Swapping side chains on a minibinder against a PsbP C-terminal domain-containing protein

The starting design is a 92-residue, four-helix minibinder against a PsbP C-terminal domain-containing protein from unclassified Elusimicrobiota. Its arginine-rich first helix lies across target strands bearing several acidic residues, while its fourth follows a target loop. Every structure and binding outcome here is computed, not measured.

Target: MLKLLLAFFLLSGCSYADDNAPGTAAESSSGRKTAESDPVKAKAAGKAGRNASAKHEPYNMDHFTCQVPAGWEAGRDKASEAKNKIYELELLGPRVENAPVMIYAAYYAKDNRDFKTYGEFIERNSKDAIGRTETPTRKYTPVKETAMNGIKALSFEREVKEFLHPESTSEESVRVREKFYVLPAKEGFFVLHYYSPASVFNKYLPVFKKLISTFTPL

Starting design: MRRSSFETKRERFLFRLIRRLRNTNAPRLLSSISSSDDESREDLFEEARDEVFEEFLELLEDDGFEFFDDGDDEFLSFFDSFFSKLVRQYAD

Folding the sequences together gives this model.
């Protein structure tokens, strides 16, 4: 079964052009007030070369808006959005210890591929698969109820040993700290996710907090 | 365009792959190995490998094959290395 799938993919030469242009997802959205999605502008603004810790700029997705750090590179995979029903904005920040600082803001539709509920997302990401909250390579904080811009949310943190070259035999790794906010919605949920080398987690946390303070579900 | 655009796209692909595979059932299967007898360990390992391989193929369809210029050999080597790292991370 899997060998037939592999042969099919290799034979079809499925091309994923380097331009998974975040673009016109807003145009394909339903006919409510057209979301002012402007991922091309946000991407261009992200290349302005300015240090992003002090300045953010608007970014519109179909299901939410937020302000993103200037100088960070915004990315979307629109083909995967349609297939998986996960609408994720990926913000690529500075590299430290050979790993990037990343911020993700995502809407998981009710029928998304990965998680049926926000509870399942939390179960899979707030402890290991057999319920441990501390292992040699992973450590988790308790899940807390919190408020994010006056909206009920759940939050937790994770610290993991991240292999820097998973595609090779290299054993090189870095300790990473992550912070999650999960916001239930009427028909799905939102996830805000901060990923940073531990050595600079506190340095770039304000960038994430500013994005959070401007996050607006649509 | 040797460094900024291609390296960024490759890095995004790798991070996307890691995130997707962590959301499969494979971490649960691998974490269960340490508490299982020898016969069950082999079954859990093979099931986890199959799960990761299926997701790996799905992600290649989504993100294309542009990162694997030499097809079969590079693809399988990449998968083996990646799965080995998942085993290292979860089967402690």
């Amino acid at each position: 079964m899997l060998k037939l799938l592999l042969a099919f993919f290799l034979l079809s030469g499925c091309s994923y052009a380097d331009d998974n242009a975040p673009g016109t997802a807003a145009e394909s959205s339903s006919g409510r007030k057209t979301a002012e999605s402007d991922p091309v502008k946000a991407k261009a603004a992200g290349k302005a070369g300015r240090n992003a810790s002090a300045k953010h700029e608007p970014y519109n997705m179909d299901h939410f808006t937020c302000q993103v750090p200037a100088g960070w590179e915004a990315g979307r995979d629109k083909a995967s959005e349609a297939k998986n029903k996960i609408y994720e904005l990926e913000l690529l920040g500075p590299r430290v210890e050979n790993a990037p600082v990343m911020i993700y803001a995502a809407y998981y539709a009710k029928d998304n591929r990965d998680f049926k509920t926000y509870g399942e997302f939390i179960e899979r990401n707030s402890k290991d698969a057999i319920g441990r909250t501390e292992t040699p390579t992973r450590k988790y904080t308790p899940v807390k109820e919190t408020a994010m811009n006056g909206i009920k949310a759940l939050s937790f943190e994770r610290e993991v040993k991240e292999f820097l070259h998973p595609e090779s035999t290299s054993e090189e790794s870095v300790r990473v700290r992550e912070k999650f906010y999960v916001l239930p919605a009427k028909e799905g949920f939102f996830v805000l996710h901060y990923y940073s080398p531990a050595s600079v987690f506190n340095k770039y946390l304000p960038v994430f907090k500013k994005l959070i303070s401007t996050f607006t579900p649509l | 365009m040797r460094r900024s655009s291609f390296e960024t796209k490759r890095e995004r692909f790798l991070f996307r792959l890691i995130r997707r595979l962590r959301n499969t059932n494979a971490p649960r299967l691998l974490s269960s190995i340490s508490s299982s007898d020898d016969e069950s360990r082999e079954d859990l390992f093979e099931e986890a490998r199959d799960e990761v391989f299926e997701e790996f193929l799905e992600l290649l369809e989504d993100d294309g094959f542009e990162f694997f210029d030499d097809g079969d050999d590079e693809f399988l080597s990449f998968f083996d290395s990646f799965f080995s790292k998942l085993v290292r991370q979860y089967a402690d």

Residues belong to the binder unless marked as the target's. Each step is compared with the incumbent, the best design so far, and its swaps are kept only where stated.

Step 1 puts lysine in place of Arg10 and tyrosine in place of Phe82, and ranks lower. Lys10 still touches target Glu167 but loses the salt bridge, while Tyr82 keeps the packing and backbone hydrogen bond with target Pro166. The two effects cannot be separated.

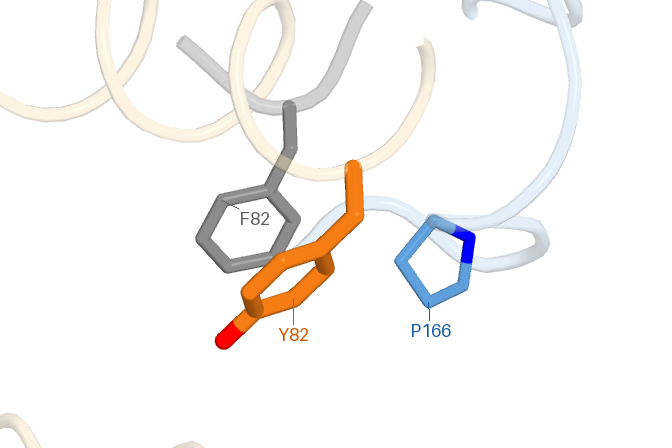
Tyrosine (orange) in place of Phe82 (gray), beside target Pro166 (blue). Only one of the repeated predictions is pictured each time, with dashes for its possible hydrogen bonds; the text counts only contacts that most of the models share.

Step 2, with phenylalanine in place of Arg3, histidine in place of Arg22 and glutamine in place of Asp92, is predicted to bind worse. Positions 3 and 92 have little or no target contact, so the likeliest cost is losing Arg22's salt bridge to target Glu162.

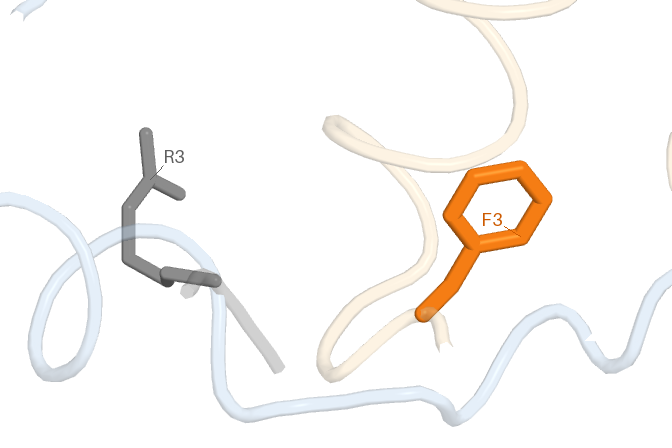
Phenylalanine in place of Arg3, with no target residue near enough to draw.

Alanine in place of Asn23 and glutamine in place of Ser31 leave the ranking about level in step 3. Position 23 loses its backbone hydrogen bond to target Arg124. The longer Gln31 reaches target Asp128 and hydrogen-bonds to the backbone of target Ala129, perhaps compensating.

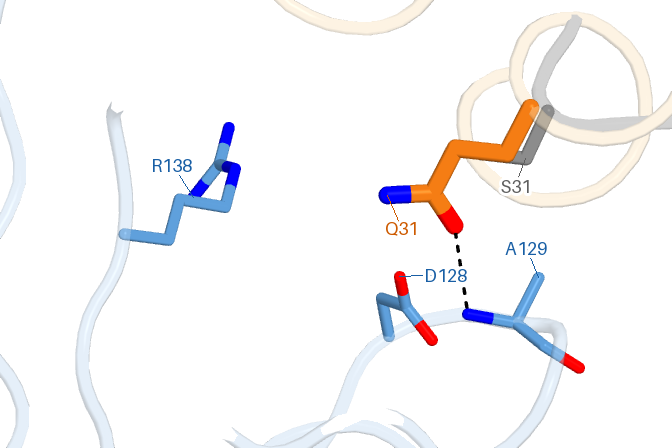
Glutamine in place of Ser31, with target Asp128, Ala129 and Arg138.

Step 4 combines glutamine in place of Ser31, asparagine in place of Ser81 and glutamine in place of Asp92, and ranks higher. Gln31 and Asn81 add hydrogen bonds to the target backbone at Ala129 and Glu167 respectively, while position 92 stays peripheral. The amides plausibly span gaps that serine cannot. All three swaps carry forward.

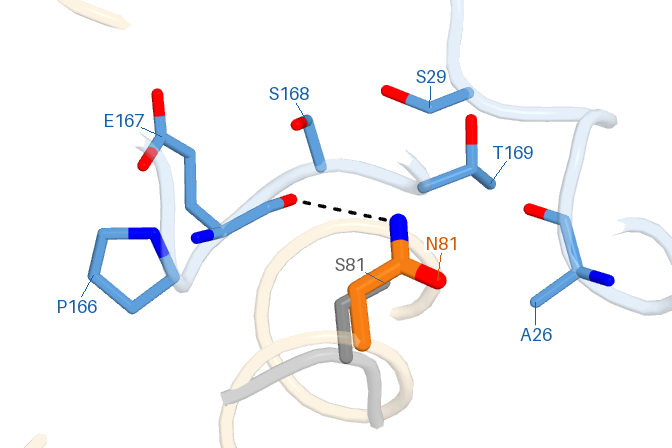
Asparagine in place of Ser81, along target Pro166 to Thr169.

In step 5, threonine in place of Asp70 and glutamine in place of Asn81 make little predicted difference. Position 70 is off the interface. Gln81 still rests against target Glu167 and Ser168 without the hydrogen bond, which may be dispensable or offset by new Ser5 contacts.

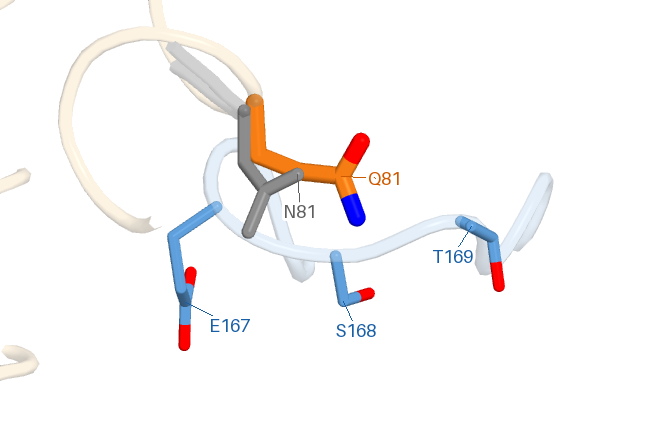
Glutamine in place of Asn81, with target Glu167, Ser168 and Thr169.

Step 6 puts serine in place of both Met1 and Arg2, and glutamate in place of Phe6, and ranks about the same. None of the original residues holds a lasting target contact in this pose, and Ser1 only grazes target Arg95.

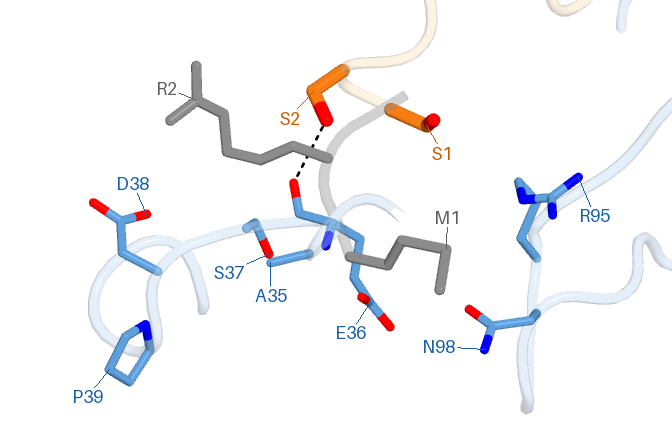
Serines in place of Met1 and Arg2, with target residues including Arg95 and Asn98.

The calculation strongly disfavors step 7: histidine in place of Arg10, lysine in place of Phe15 and serine in place of Arg19. Serine loses all of Arg19's contacts, namely a salt bridge to target Glu88, packing against target Tyr104 and a hydrogen bond to target His193. Lys15 pairs with target Glu162 but leaves target Met102 and brings charge to a largely nonpolar patch. His10 hydrogen-bonds to target Glu167 where arginine made a salt bridge. Positions 19 and 15 seem the likeliest causes.

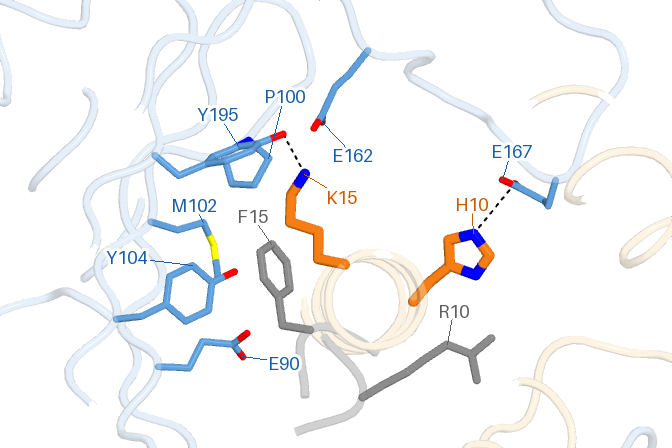
Lysine in place of Phe15 and histidine in place of Arg10, with target residues including Pro100, Met102, Glu162, Glu167 and Tyr195.

With histidine in place of Arg2 and aspartate in place of Arg12, step 8 ranks lower. Position 2 stays unengaged. Asp12 gives up arginine's contacts with target Glu73, Glu90 and Leu92, and a short acid probably suits those glutamates poorly.

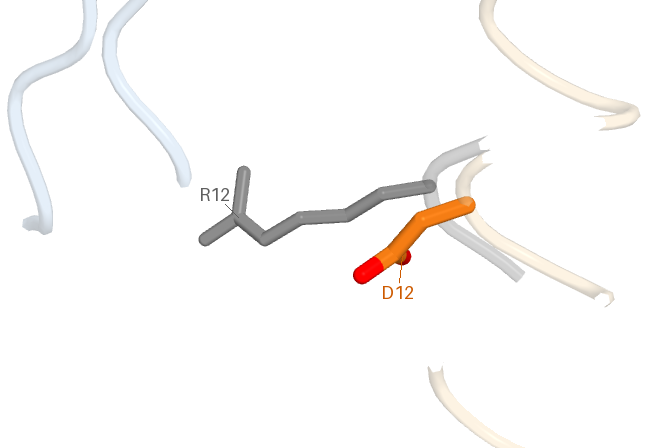
Aspartate in place of Arg12, with no target residue within drawing range.

Step 9 uses phenylalanine in place of Arg3 and lysine in place of both Arg10 and Arg41, and roughly ties the incumbent. Position 3 leaves the like-charged target Arg95, and position 41 has no steady partner. Lys10 again loses the bridge to target Glu167, hinting that this loss alone need not explain step 1.

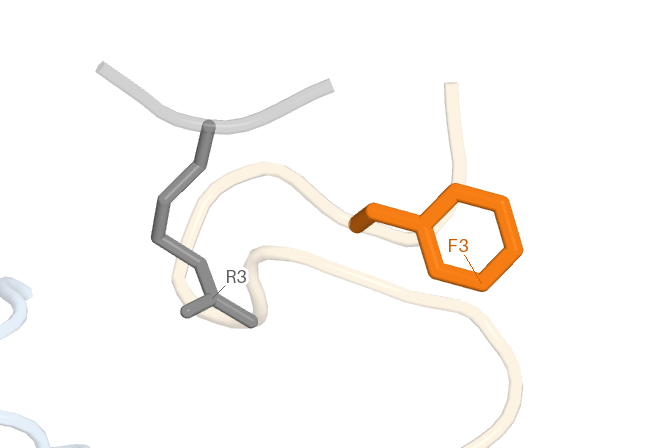
Phenylalanine in place of Arg3, without nearby target residues.

Isoleucine in place of Glu11 and aspartate in place of Asn25 are neither favored nor disfavored in step 10. Position 25 hardly meets the target to begin with. Ile11 forfeits a salt bridge to target Arg95, which therefore looks nonessential.

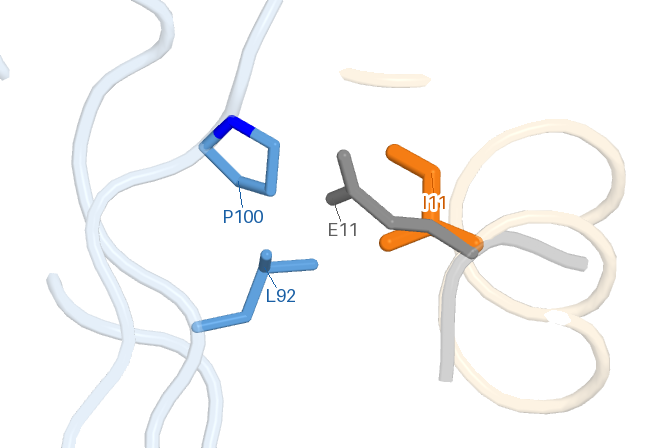
Isoleucine in place of Glu11, near target Leu92 and Pro100.

Step 11, asparagine in place of Arg20 and tyrosine in place of Asp62, is predicted to bind worse. Their respective salt bridges to target Asp114 and Lys83 disappear. Relief from like-charged neighbors and Tyr62's new contacts with target Arg76 and Asp77 apparently fail to compensate.

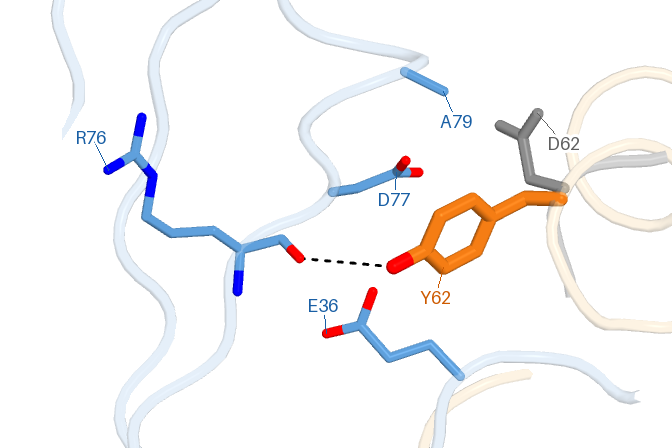
Tyrosine in place of Asp62, near target Arg76, Asp77 and Ala79.

Step 12 brings tyrosine in place of Gly71 and leucine in place of Gln89, and is favored by the calculation. Leu89 loses a hydrogen bond to the backbone of target Lys161 but keeps its own backbone bonds to target Thr137 and Arg138. Its packing extends from target Phe163 to target Thr137 and Lys161. That nonpolar fit is the likelier explanation, since position 71 makes no lasting contact. Both swaps join the incumbent.

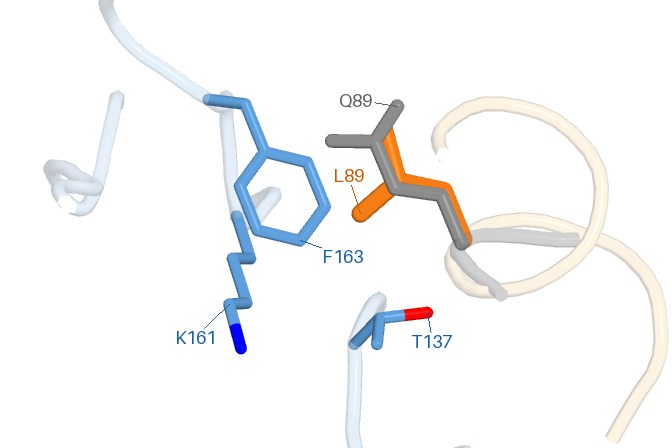
Leucine in place of Gln89, among target Thr137, Lys161 and Phe163.

With asparagine in place of Arg3 and isoleucine in place of Asn23, step 13 ranks far lower. Position 3 is unengaged either way. Ile23 still meets target Phe115 but loses hydrogen bonds to target Asp114 and Arg124. Alanine also lacks those bonds and is tolerated in step 3, so isoleucine's branched bulk may be the trouble.

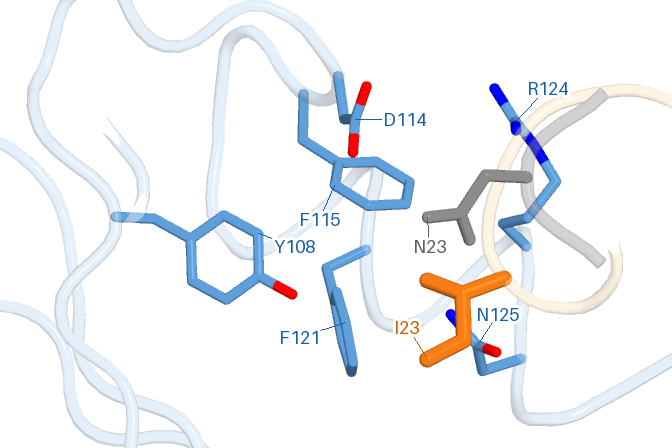
Isoleucine in place of Asn23, near target Asp114, Phe115 and Arg124.

Step 14 has methionine in place of Arg28, glutamine in place of Phe75 and glutamate in place of Leu89, and is disfavored. Glu89 trades leucine's packing and backbone bonds for a salt bridge to target Arg138. Met28 largely withdraws from target Arg124 and Ala129, while Gln75 gains target Phe9. The losses presumably outweigh the gains.

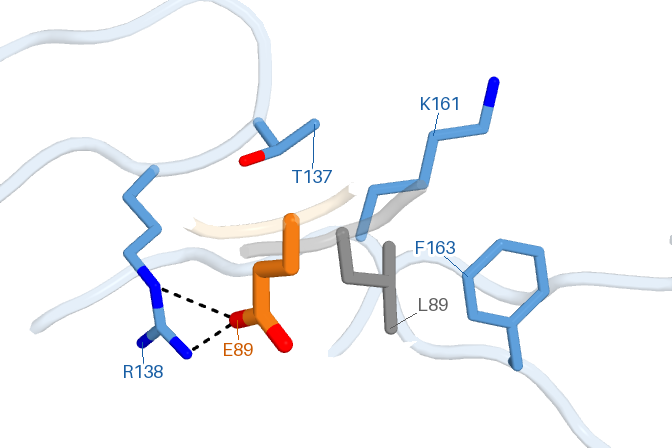
Glutamate in place of Leu89, with target Thr137, Arg138, Lys161 and Phe163.

Aspartate in place of Arg3, leucine in place of Arg22 and tyrosine in place of Phe78 rank lower in step 15. Position 3 remains free, and position 78 keeps touching target Glu167. Leu22 loses salt bridges to target Glu162 and Glu178, suggesting, as in step 2, that arginine matters here.

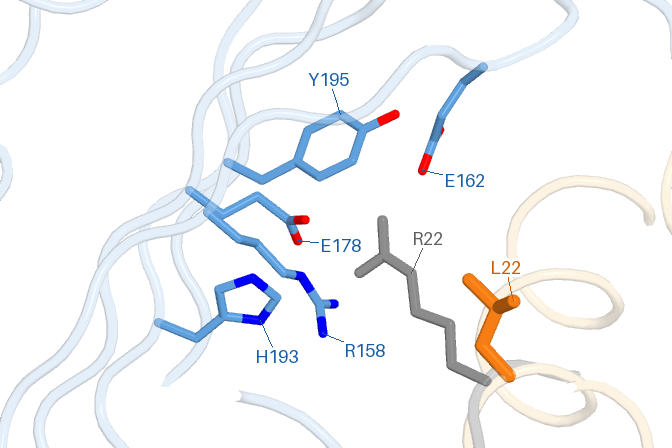
Leucine in place of Arg22, near target Arg158, Glu162 and Glu178.

Step 16 puts histidine in place of Arg10 and tryptophan in place of both Glu58 and Phe82, and is predicted to bind much worse. His10 moves from target Glu167 to target Phe8 and Ser12. Trp58 touches target Lys83 and Arg113 without glutamate's salt bridges. Trp82, perhaps too large, loses the backbone bond and most packing with target Pro166. Any of these could contribute.

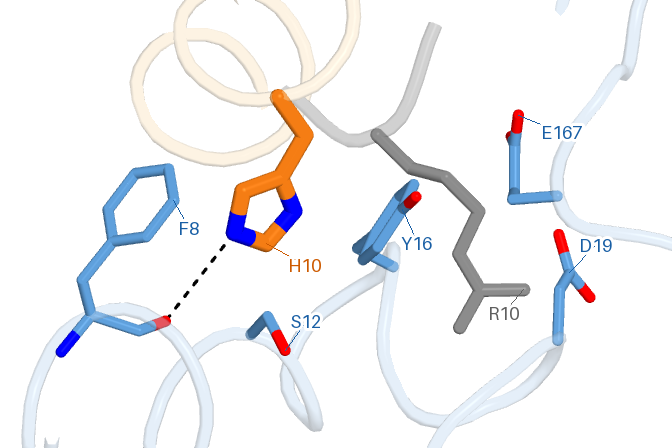
Histidine in place of Arg10, near target Phe8, Ser12 and Glu167.

In step 17, arginine in place of Leu14 and tryptophan in place of Leu57 rank far lower. Arg14 keeps leucine's packing against target Pro166 and Glu167 and adds a salt bridge to the latter, but approaches the like-charged target Arg95. Position 57 stays off the interface. These contacts do not explain so large a drop, though tryptophan might disturb the binder's fold.

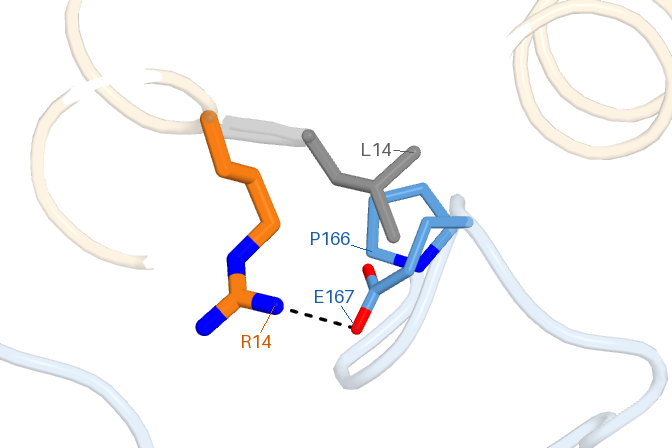
Arginine in place of Leu14, beside target Pro166 and Glu167.

The best design comes from step 12 and carries Gln31, Tyr71, Asn81, Leu89 and Gln92. It ranks far higher than the start, with a confidently predicted interface.

Final design: MRRSSFETKRERFLFRLIRRLRNTNAPRLLQSISSSDDESREDLFEEARDEVFEEFLELLEDDGFEFFDDYDDEFLSFFDNFFSKLVRLYAQ

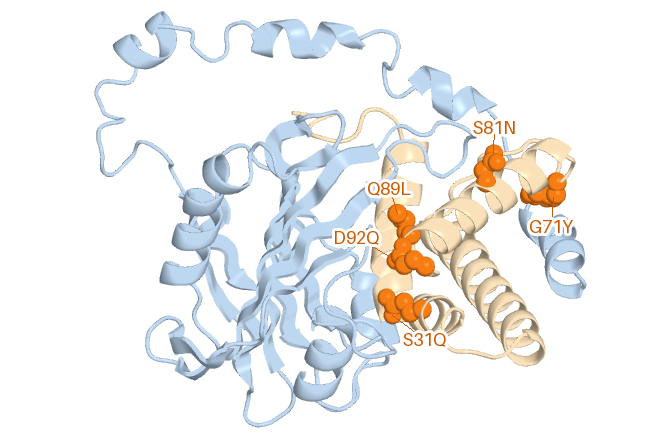
The final complex, with the target pale blue, the binder pale orange and the changed side chains as orange spheres.

On the first helix, the predictions favor arginines at 12, 19 and 22 facing the target's glutamates, nonpolar Leu14 and Phe15, and a compact residue at 23. On the fourth, they favor Phe82 against target Pro166 and leucine at 89 against target Thr137, Lys161 and Phe163. Amides at 31 and 81 that reach the target backbone, and acids at 58 and 62 near target Lys83, appear to add support.

Because the swaps come in groups, these preferences are inferences. The predictions argue against removing those arginines or acids, placing charge at 14, 15 or 89, using isoleucine at 23, or enlarging the ring at 82. The amino-terminal residues and position 11 look more forgiving.